Notes on a designed minibinder for a BLUF domain-containing protein

The target is a BLUF domain-containing protein from Sphingomonadaceae, and the binder is a single chain of 86 residues.

Target sequence: MYLRLVYISTMRRPLDEAECTQILAASRRNNGADGITGLLVAGGNRFLQLLEGPAAVVERCFHRIGRDPRHFAVVTLDRRETSERQCPDWAMGFLPGGCAADGASLGEIVEALVGPIADKNLKAQFTGFAQIQSAA

Starting binder sequence: SRQEQLRELLQFLAELFQRVLENPELSFREKYELLRSMYKAVDSFTEEEFDDEDTRRFLVELKAEFRRFLDELERKVEEEERRERQ

Here is the predicted structure of the unmutated complex.
């Protein structure tokens, strides 16, 4: 039994490319160490993150994220218990698309990331996010 | 300002709601389930968190709009599932 949690975090101020890269790298390290898998996409001053894993671990991770003073706000979009993971590999789901990926739009990067995901609600959250952040 | 950021966040959530509603890949059931979850997120905000009367009004109107669309989606889900059983 896994917990799937999707949330948006908004940073208190716009982050430069180096800051965004550091946050994405720290998230990748921390989630990997805790056995959490998922997907993290950055656009502007907002991050959309999927966390999947054992419920206790995901809850602790989310609580730590919520206490990070860099966040202006953290908003849960979706929380559900599932029997299977949609993103079995954390490292697979991380791209710096919102942090100035050369030659590709955020929409293109997100489409590639979510392509293997079967859950349409999960895909729609990420594609919707990318569409909004690209139009901005 | 903090109040401007809260308003922008609410506007972002409203826009994401609209993108989900318009997504042709989602069934009415899938739309309903996701939007119900997003409504809970918006509903967790209270008017007391905002100093600005315009933002308080926007929050009230946004919650009412989410609820209206959720009610409409619920009816569509019930009709669709009824037809599928026949």
């Amino acid at each position: 039994m896994y917990l799937r949690l999707v949330y948006i975090s908004t940073m208190r101020r716009p982050l430069d490319e180096a800051e965004c890269t550091q946050i994405l790298a720290a998230s990748r390290r921390n989630n990997g160490a805790d056995g959490i898998t998922g997907l993290l996409v950055a656009g502007g001053n907002r991050f959309l993150q999927l966390l999947e894993g054992p419920a206790a671990v995901v809850e602790r991770c989310f609580h730590r994220i919520g206490r990070d003073p860099r966040h202006f706000a953290v908003v849960t979009l979706d929380r559900r218990e599932t029997s299977e993971r949609q993103c079995p590999d954390w490292a697979m789901g991380f791209l710096p698309g919102g942090c100035a990926a050369d030659g590709a739009s955020l929409g293109e990067i997100v489409e590639a990331l979510v392509g293997p995901i079967a859950d349409k609600n999960l895909k729609a959250q990420f594609t919707g996010f990318a569409q909004i952040q690209s139009a901005a | 300002s903090r109040q401007e950021q809260l308003r922008e966040l609410l506007q972002f959530l409203a826009e994401l709601f609209q993108r989900v509603l318009e997504n042709p890949e989602l069934s009415f059931r899938e739309k309903y389930e996701l939007l119900r979850s997003m409504y809970k997120a918006v509903d967790s905000f209270t008017e007391e968190e905002f100093d600005d009367e315009d933002t308080r009004r926007f929050l009230v109107e946004l919650k009412a709009e989410f609820r209206r669309f959720l009610d409409e989606l619920e009816r569509k889900v019930e009709e669709e599932e009824r037809r599928e059983r026949q």

Every structure and every outcome described here is computed by a prediction model, and none has been tested at the bench.

The first step makes two replacements in the binder: tyrosine in place of Arg19 and glycine in place of Ala41. Arg19, on the first helix, hydrogen-bonds to Gln131 of the target and also rests against Ile132. Ala41, on the second helix, comes only marginally near the target's Val75 and Thr76. The pair is predicted to stabilize the complex, a plain gain, and it becomes the parent sequence. Tyr19 now lies against Ala124, Thr127, Gly128 and Gln131 on the target and hydrogen-bonds to Thr127, while Gly41 sits much as the alanine did. An aromatic ring with a hydroxyl group probably suits this mixed greasy and polar patch, though the glycine may share the credit.

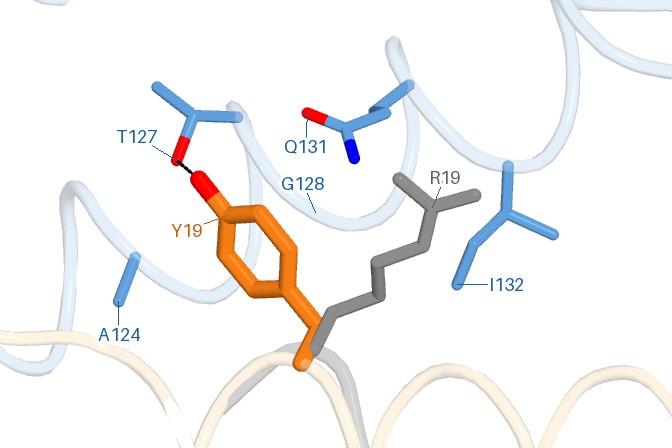
Close-up of tyrosine in place of Arg19, with the old side chain in gray, the new one in orange and the target's Ala124, Thr127, Gly128, Gln131 and Ile132 in blue. Dashes in these pictures mark polar contacts in a single prediction; a bond that most other predictions lack is treated as absent in the text.

The second step puts arginine in place of Tyr19 and asparagine in place of Ser37. Tyr19 has the contacts just described; Ser37, on the second helix, hydrogen-bonds through its side chain to the backbone of the target's Leu77. The calculation disfavors this plainly, and the parent sequence stays. Arg19 returns to Gln131 and Ile132, and Asn37 bonds to Asp78 instead of Leu77. Binder residues Leu16 and Met38 also lose their contact with Leu77. The likely cost is a looser fit around Leu77 together with the lost aromatic contact, but the two replacements are not separated.

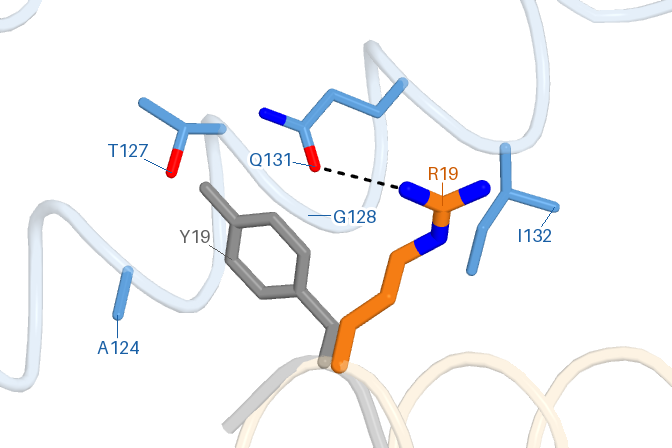
Close-up of arginine in place of Tyr19, beside the target's Ala124, Thr127, Gly128, Gln131 and Ile132.

Next come arginine in place of Glu30 and aspartate in place of Glu33, both on the second helix. Glu30 touches the target's Asn121 and hydrogen-bonds to it through its own backbone; Glu33 is at the fringe of Arg80 and Asn121. The computed result is essentially unchanged, and the parent sequence is kept. Arg30 retains the backbone bond and also reaches Lys120, while Asp33 remains at the fringe. A bond made by the backbone can survive a change of side chain, which may be why so little happens.

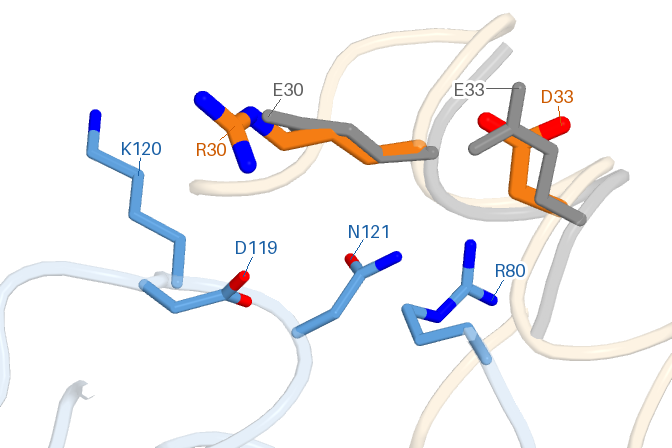
Close-up of arginine in place of Glu30 and aspartate in place of Glu33, near the target's Arg80, Asp119, Lys120 and Asn121.

The following step places tyrosine at Leu13 and valine at Gly41. Leu13, on the first helix, lies at the edge of the target's Leu77, and Gly41 is similarly marginal to Val75 and Thr76. The pair is predicted to destabilize the complex severely, so the parent sequence stands. The model no longer places the binder with any confidence, which leaves no new contacts to read. Both new side chains are bulkier than the old ones and may crowd the interface, but the old contacts are too slight to explain so large a loss.

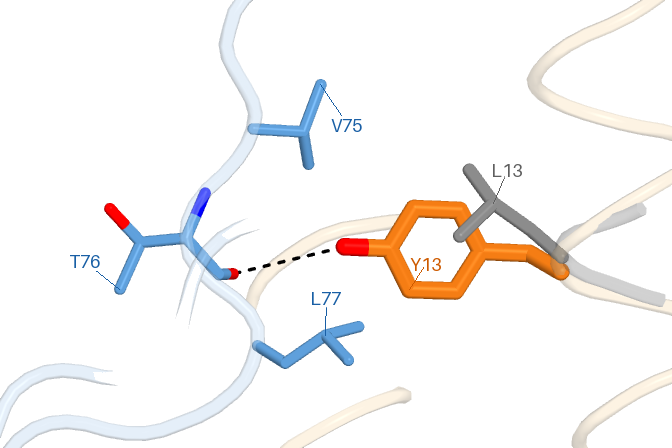
Close-up of tyrosine in place of Leu13, near the target's Val75, Thr76 and Leu77.

Now leucine takes the place of Gln5, and proline the place of Leu16, both on the first helix. Gln5 touches the target's Thr10 and Phe72, and its side chain hydrogen-bonds to the backbone of Met11. Leu16 is set among Leu77, Gly128 and Ile132. The calculation disfavors the pair strongly, and the parent sequence remains. Again the binder has no reliable placement. Proline tends to break a helix, and is a likely contributor, although leucine at position 5 also gives up a polar side chain.

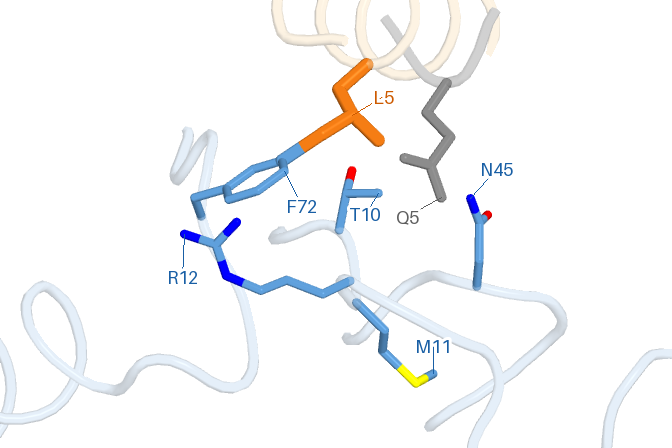
Close-up of leucine in place of Gln5, with the target's Thr10, Met11, Arg12, Asn45 and Phe72.

Another step tries glutamine in place of Leu16 and phenylalanine in place of Glu30. Leu16 fills the same greasy spot against the target's Leu77, Gly128 and Ile132, and Glu30 has its backbone bond to Asn121. This is predicted to destabilize the complex by a wide margin, and the parent sequence is unchanged. The predicted position of the binder is too uncertain to interpret. A polar side chain at position 16 probably fits poorly beside leucine and isoleucine, but the phenylalanine could also be at fault.

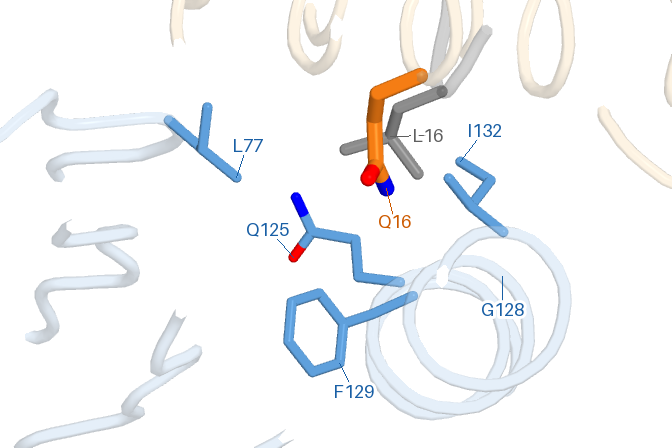
Close-up of glutamine in place of Leu16, with the target's Leu77, Gln125, Gly128, Phe129 and Ile132.

This step combines aspartate in place of Gln5 with tyrosine in place of Phe45. Gln5 has its contacts with the target's Thr10 and Phe72 and its bond to the backbone of Met11; Phe45, in the loop after the second helix, lies against Val75. The outcome is plainly worse by the calculation, and the parent sequence holds. Asp5 keeps Phe72 but loses both Thr10 and the bond to Met11, while Tyr45 still covers Val75. The shorter, charged side chain at position 5 may be unable to replace what glutamine does, though tyrosine's part is not isolated.

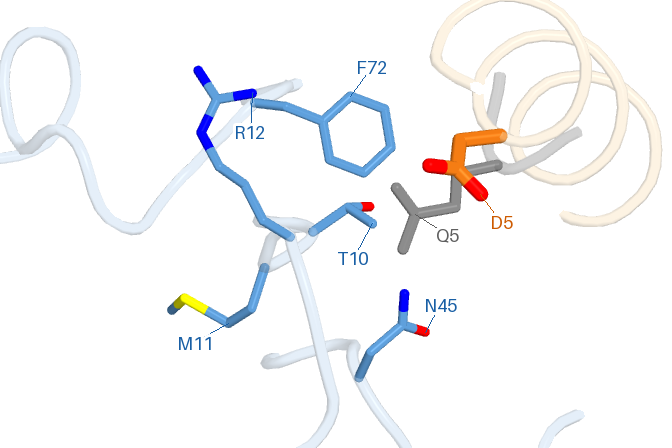
Close-up of aspartate in place of Gln5, with the target's Thr10, Met11, Arg12, Asn45 and Phe72.

Here glutamate replaces Arg2 and leucine replaces Phe45. Arg2, near the start of the first helix, touches the target's Phe72 but sits close to Arg12, which carries the same positive charge. Phe45 rests on Val75. The calculation favors this pair plainly, and it becomes the new parent sequence. Glu2 forms a salt bridge with Arg12 and still touches Phe72, and Leu45 keeps the contact with Val75. Turning a repulsion between like charges into an attraction is the likeliest reason, with some doubt because leucine arrives at the same time.

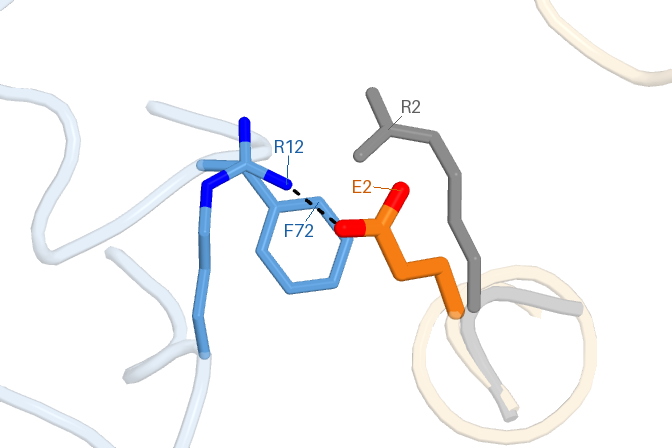
Close-up of glutamate in place of Arg2, beside the target's Arg12 and Phe72.

From this new parent sequence, arginine is put in place of Leu9 and methionine in place of Tyr19. Leu9, on the first helix, covers the target's Ile8; Tyr19 still touches Ala124, Thr127, Gly128 and Gln131 and bonds to Thr127. The complex is predicted to be far less stable, and the parent sequence is retained. No dependable arrangement of the two chains emerges. Arginine brings charge to a greasy contact and methionine cannot supply tyrosine's hydroxyl, so either may contribute.

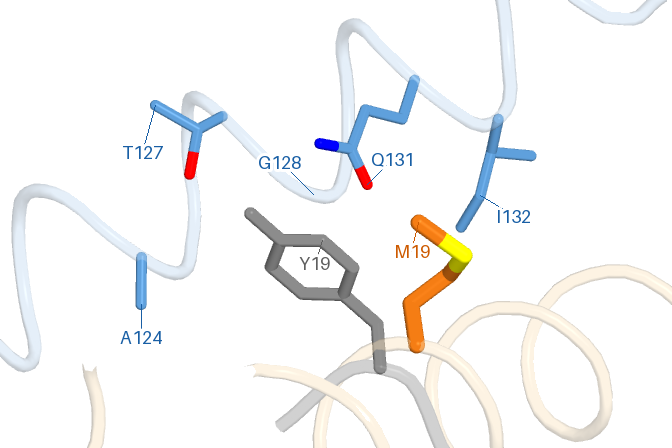
Close-up of methionine in place of Tyr19, with the target's Ala124, Thr127, Gly128, Gln131 and Ile132.

The next step sets glycine in place of Glu30 and asparagine in place of Glu33. Glu30 bonds through its backbone to the target's Asn121, and Glu33 is marginal to Arg80 and Asn121. The calculation sees no real difference, so the parent sequence stays. Gly30 is now only loosely near Asn121 and Asn33 only loosely near Arg80. Ser37 loses its bonds to the backbone of Leu77 and Arg79, while Leu26 gains a contact with Asn121. Small gains may offset the losses, but the contacts do not settle it.

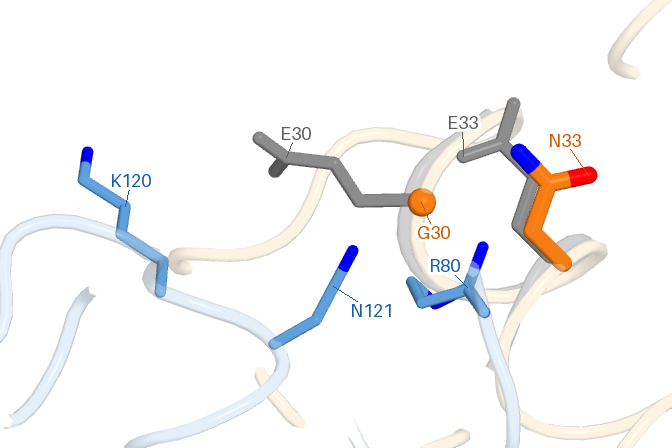
Close-up of glycine in place of Glu30 and asparagine in place of Glu33, near the target's Arg80, Lys120 and Asn121.

Two first-helix residues change next: alanine in place of Glu15 and isoleucine in place of Val20. Glu15 lies against the target's Ile132, and Val20 has no lasting contact with the target. The predicted stability hardly moves, and the parent sequence is kept. Ala15 still touches Ile132, and Ile20 reaches Ala124. The charge of Glu15 seems unnecessary beside a greasy isoleucine, which would explain why its loss costs nothing visible.

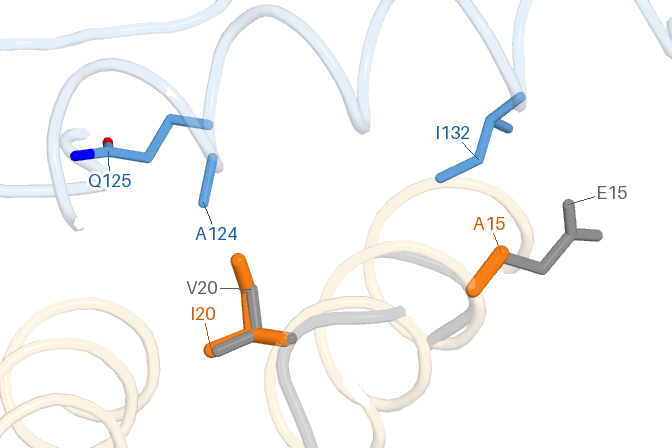
Close-up of alanine in place of Glu15 and isoleucine in place of Val20, with the target's Ala124, Gln125 and Ile132.

Alanine again replaces Glu15, this time with glycine in place of Glu30. The old contacts are those with the target's Ile132 and, through the backbone of Glu30, Asn121. The calculation rates the result level with the parent sequence, which therefore remains. Ala15 keeps Ile132, Gly30 keeps the backbone bond, and Leu26 gains Asn121 and Ala124. Neither lost side chain appears to carry a contact that the complex needs.

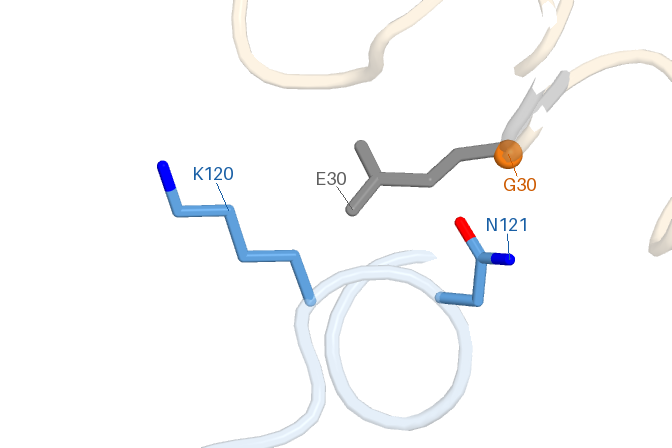
Close-up of glycine in place of Glu30, near the target's Lys120 and Asn121.

Aspartate in place of Glu49 and arginine in place of Glu84 make up the next step. Glu49 is in a loop and Glu84 on the third helix, and neither has a steady contact with the target. The outcome is neutral, and the parent sequence does not change. Both new residues also stay clear of the target, which is probably why the predicted interface does not register them.

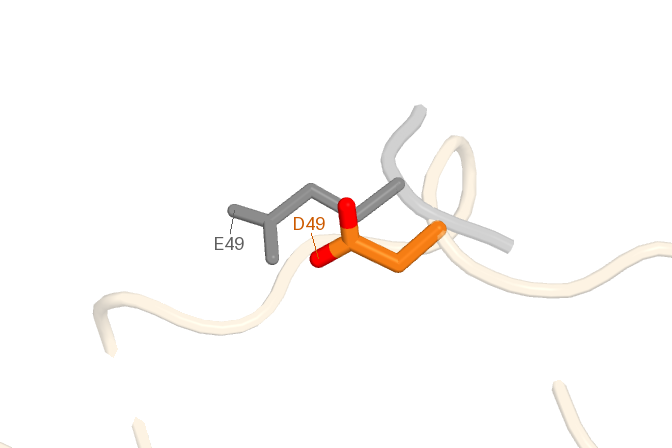
Close-up of aspartate in place of Glu49, where no target residue is close enough to be drawn.

This step introduces leucine in place of Tyr19 and tyrosine in place of Ser37. Tyr19 has its bond to the target's Thr127 and its neighbors around Gly128; Ser37 hydrogen-bonds to the backbone of Leu77 and Arg79 and to Asp78. The pair is predicted to destabilize the complex, a plain loss, and the parent sequence stays. Leu19 touches Gly128, Gln131 and Ile132 without the bond to Thr127. Tyr37 spreads over Thr76 to Arg79 but makes no hydrogen bond there, and Met38 loses Leu77. The lost polar contacts probably outweigh the added bulk.

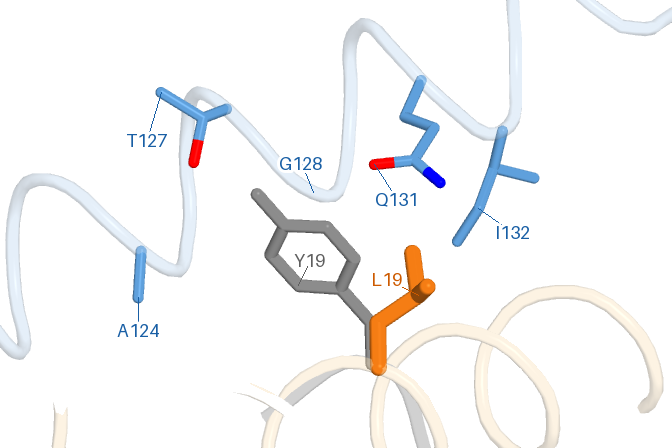
Close-up of leucine in place of Tyr19, with the target's Ala124, Thr127, Gly128, Gln131 and Ile132.

Leucine now replaces Glu15 and arginine replaces Leu34. Glu15 rests on the target's Ile132; Leu34, on the second helix, touches Asp78, Asn121 and Gln125. The calculation disfavors this heavily, and the parent sequence is kept. Leu15 still meets Ile132. Arg34 keeps its neighbors and adds a salt bridge to Asp78 and a hydrogen bond to Asn121, but it also comes close to the like-charged Arg80, and Ser37 loses its bonds to the backbone of Leu77 and Arg79. That disturbance may matter, yet the contacts do not fully account for so large a drop.

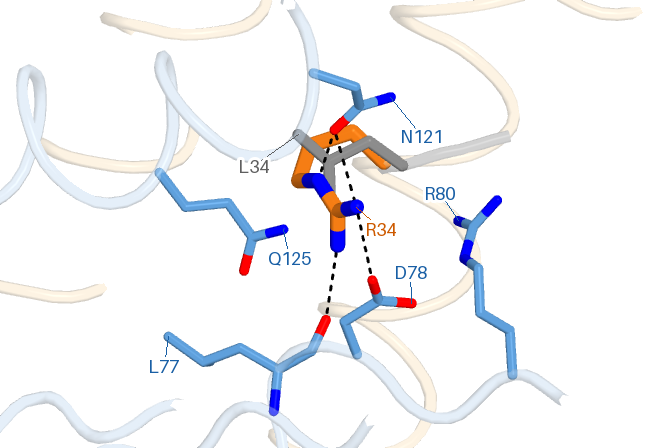
Close-up of arginine in place of Leu34, with the target's Leu77, Asp78, Arg80, Asn121 and Gln125.

In the next step leucine stands in place of Glu2 and threonine in place of Glu30. Glu2 holds the salt bridge to the target's Arg12 and touches Phe72, while Glu30 makes its backbone bond to Asn121. The complex is predicted to be much less stable, and the parent sequence stands. Leu2 keeps Phe72 but cannot pair with Arg12; Thr30 touches Asn121 without the backbone bond. Contacts with Thr10, Ile8 and Asp78 vanish elsewhere. Losing the charge pair is a plausible cause, although threonine's share is unknown.

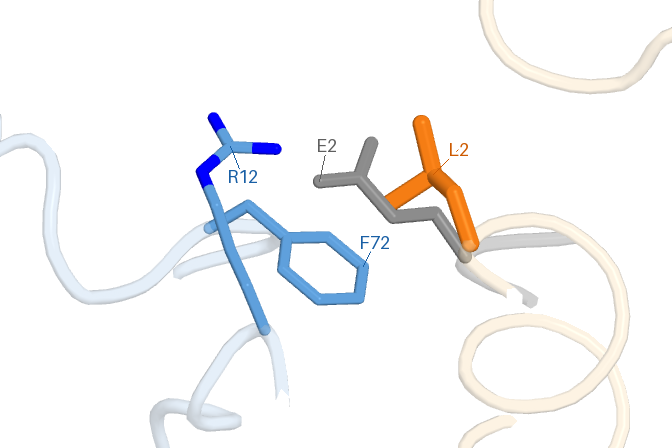
Close-up of leucine in place of Glu2, beside the target's Arg12 and Phe72.

Isoleucine in place of Val20 returns, now with asparagine in place of Glu33. Val20 has no steady target contact, and Glu33 is at the margin of the target's Arg80 and Asn121. The calculation finds nothing to separate the pair from the parent sequence, which stays. Ile20 again touches Ala124, and Asn33 remains marginal to Arg80. One extra greasy contact at the rim is probably too small to count.

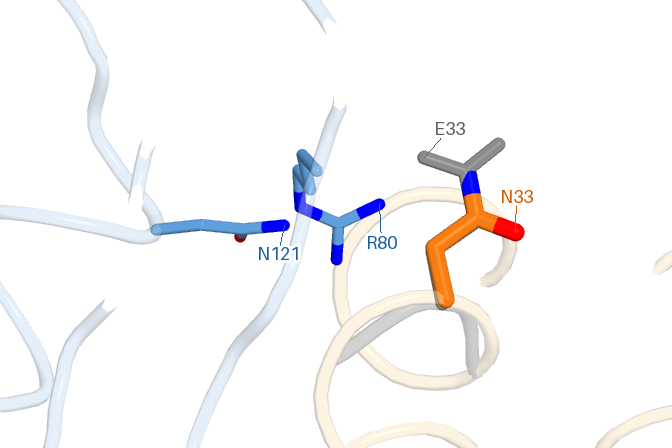
Close-up of asparagine in place of Glu33, near the target's Arg80 and Asn121.

Lysine in place of Ser37 is joined by glutamine in place of Gly41. Ser37 bonds to the backbone of the target's Leu77 and Arg79 and to Asp78, and Gly41 is marginal to Val75 and Thr76. The calculation strongly disfavors the pair, so the parent sequence is retained. Lys37 forms a salt bridge with Asp78 but sits close to the like-charged Arg80, and Gln41 touches Thr76. Elsewhere, binder residues Gln5, Leu9 and Leu34 lose contacts with Thr10, Ile8 and Asp78. Larger side chains may push this helix out of its fit, but neither is tested alone.

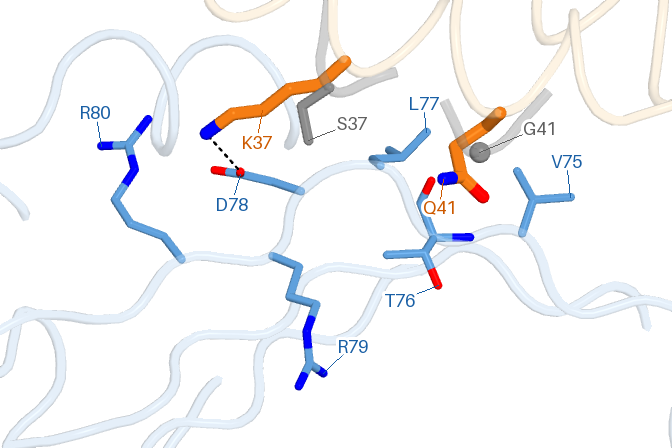
Close-up of lysine in place of Ser37 and glutamine in place of Gly41, with the target's Val75, Thr76, Leu77, Asp78, Arg79 and Arg80.

Alanine in place of Glu15 appears once more, with threonine in place of Ser44. Glu15 lies on the target's Ile132, and Ser44, on the second helix, has no steady target contact. The computed outcome is even with the parent sequence, which is not replaced. Ala15 keeps Ile132 and Thr44 still touches nothing on the target. Glu30 gains a salt bridge with Lys120, but this brings no visible benefit, and the contacts do not say why.

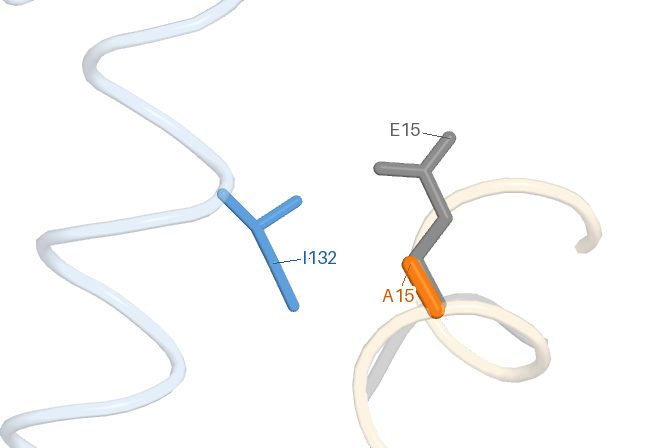
Close-up of alanine in place of Glu15, beside the target's Ile132.

The best design overall is therefore the parent sequence set by the step that brings in Glu2 and Leu45, which also carries Tyr19 and Gly41. It is predicted to be far more stable in complex than the starting design.

Final binder sequence: SEQEQLRELLQFLAELFQYVLENPELSFREKYELLRSMYKGVDSLTEEEFDDEDTRRFLVELKAEFRRFLDELERKVEEEERRERQ

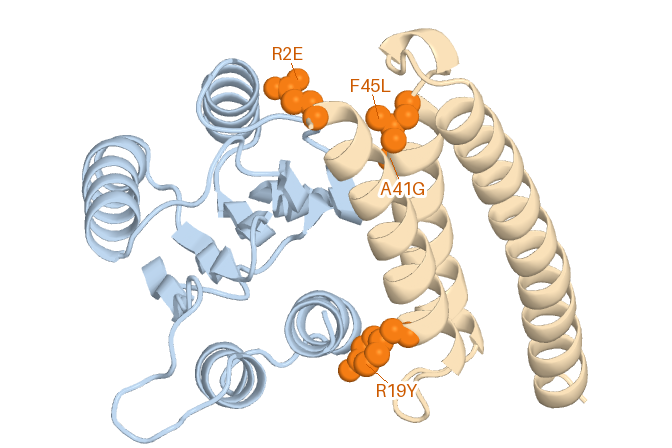
The whole final complex, with the target in pale blue, the binder in pale orange and the side chains that differ from the start as orange spheres.

Taken together, the predictions favor a binder whose first helix presents greasy side chains to the target's Ile8, Leu77 and Ile132. Leucine is the better-supported choice at positions 9 and 16, since charge, polarity or proline there appears only in steps that fail badly. Position 19 seems to want tyrosine, which combines a ring with a bond to Thr127; arginine, leucine and methionine all appear in poorer pairs. Near Arg12, the predictions favor a negative charge at position 2, and glutamine at position 5 to serve Thr10 and the backbone of Met11.

On the second helix, a small polar serine at position 37 suits the strand from Leu77 to Arg79, and asparagine, tyrosine and lysine all coincide with losses. Leucine looks preferable to arginine at position 34, and glycine to valine or glutamine at position 41. Nearly all of these comparisons come from paired replacements, so each remains a leaning. Position 15 accepts alanine, position 33 accepts aspartate or asparagine, and position 30 accepts arginine or glycine, though phenylalanine and threonine at position 30 occur in failing pairs. What the predictions advise against is positive charge near Arg12 or Arg80, polar or charged groups in the greasy contacts, and bulk where the second helix runs close to the target.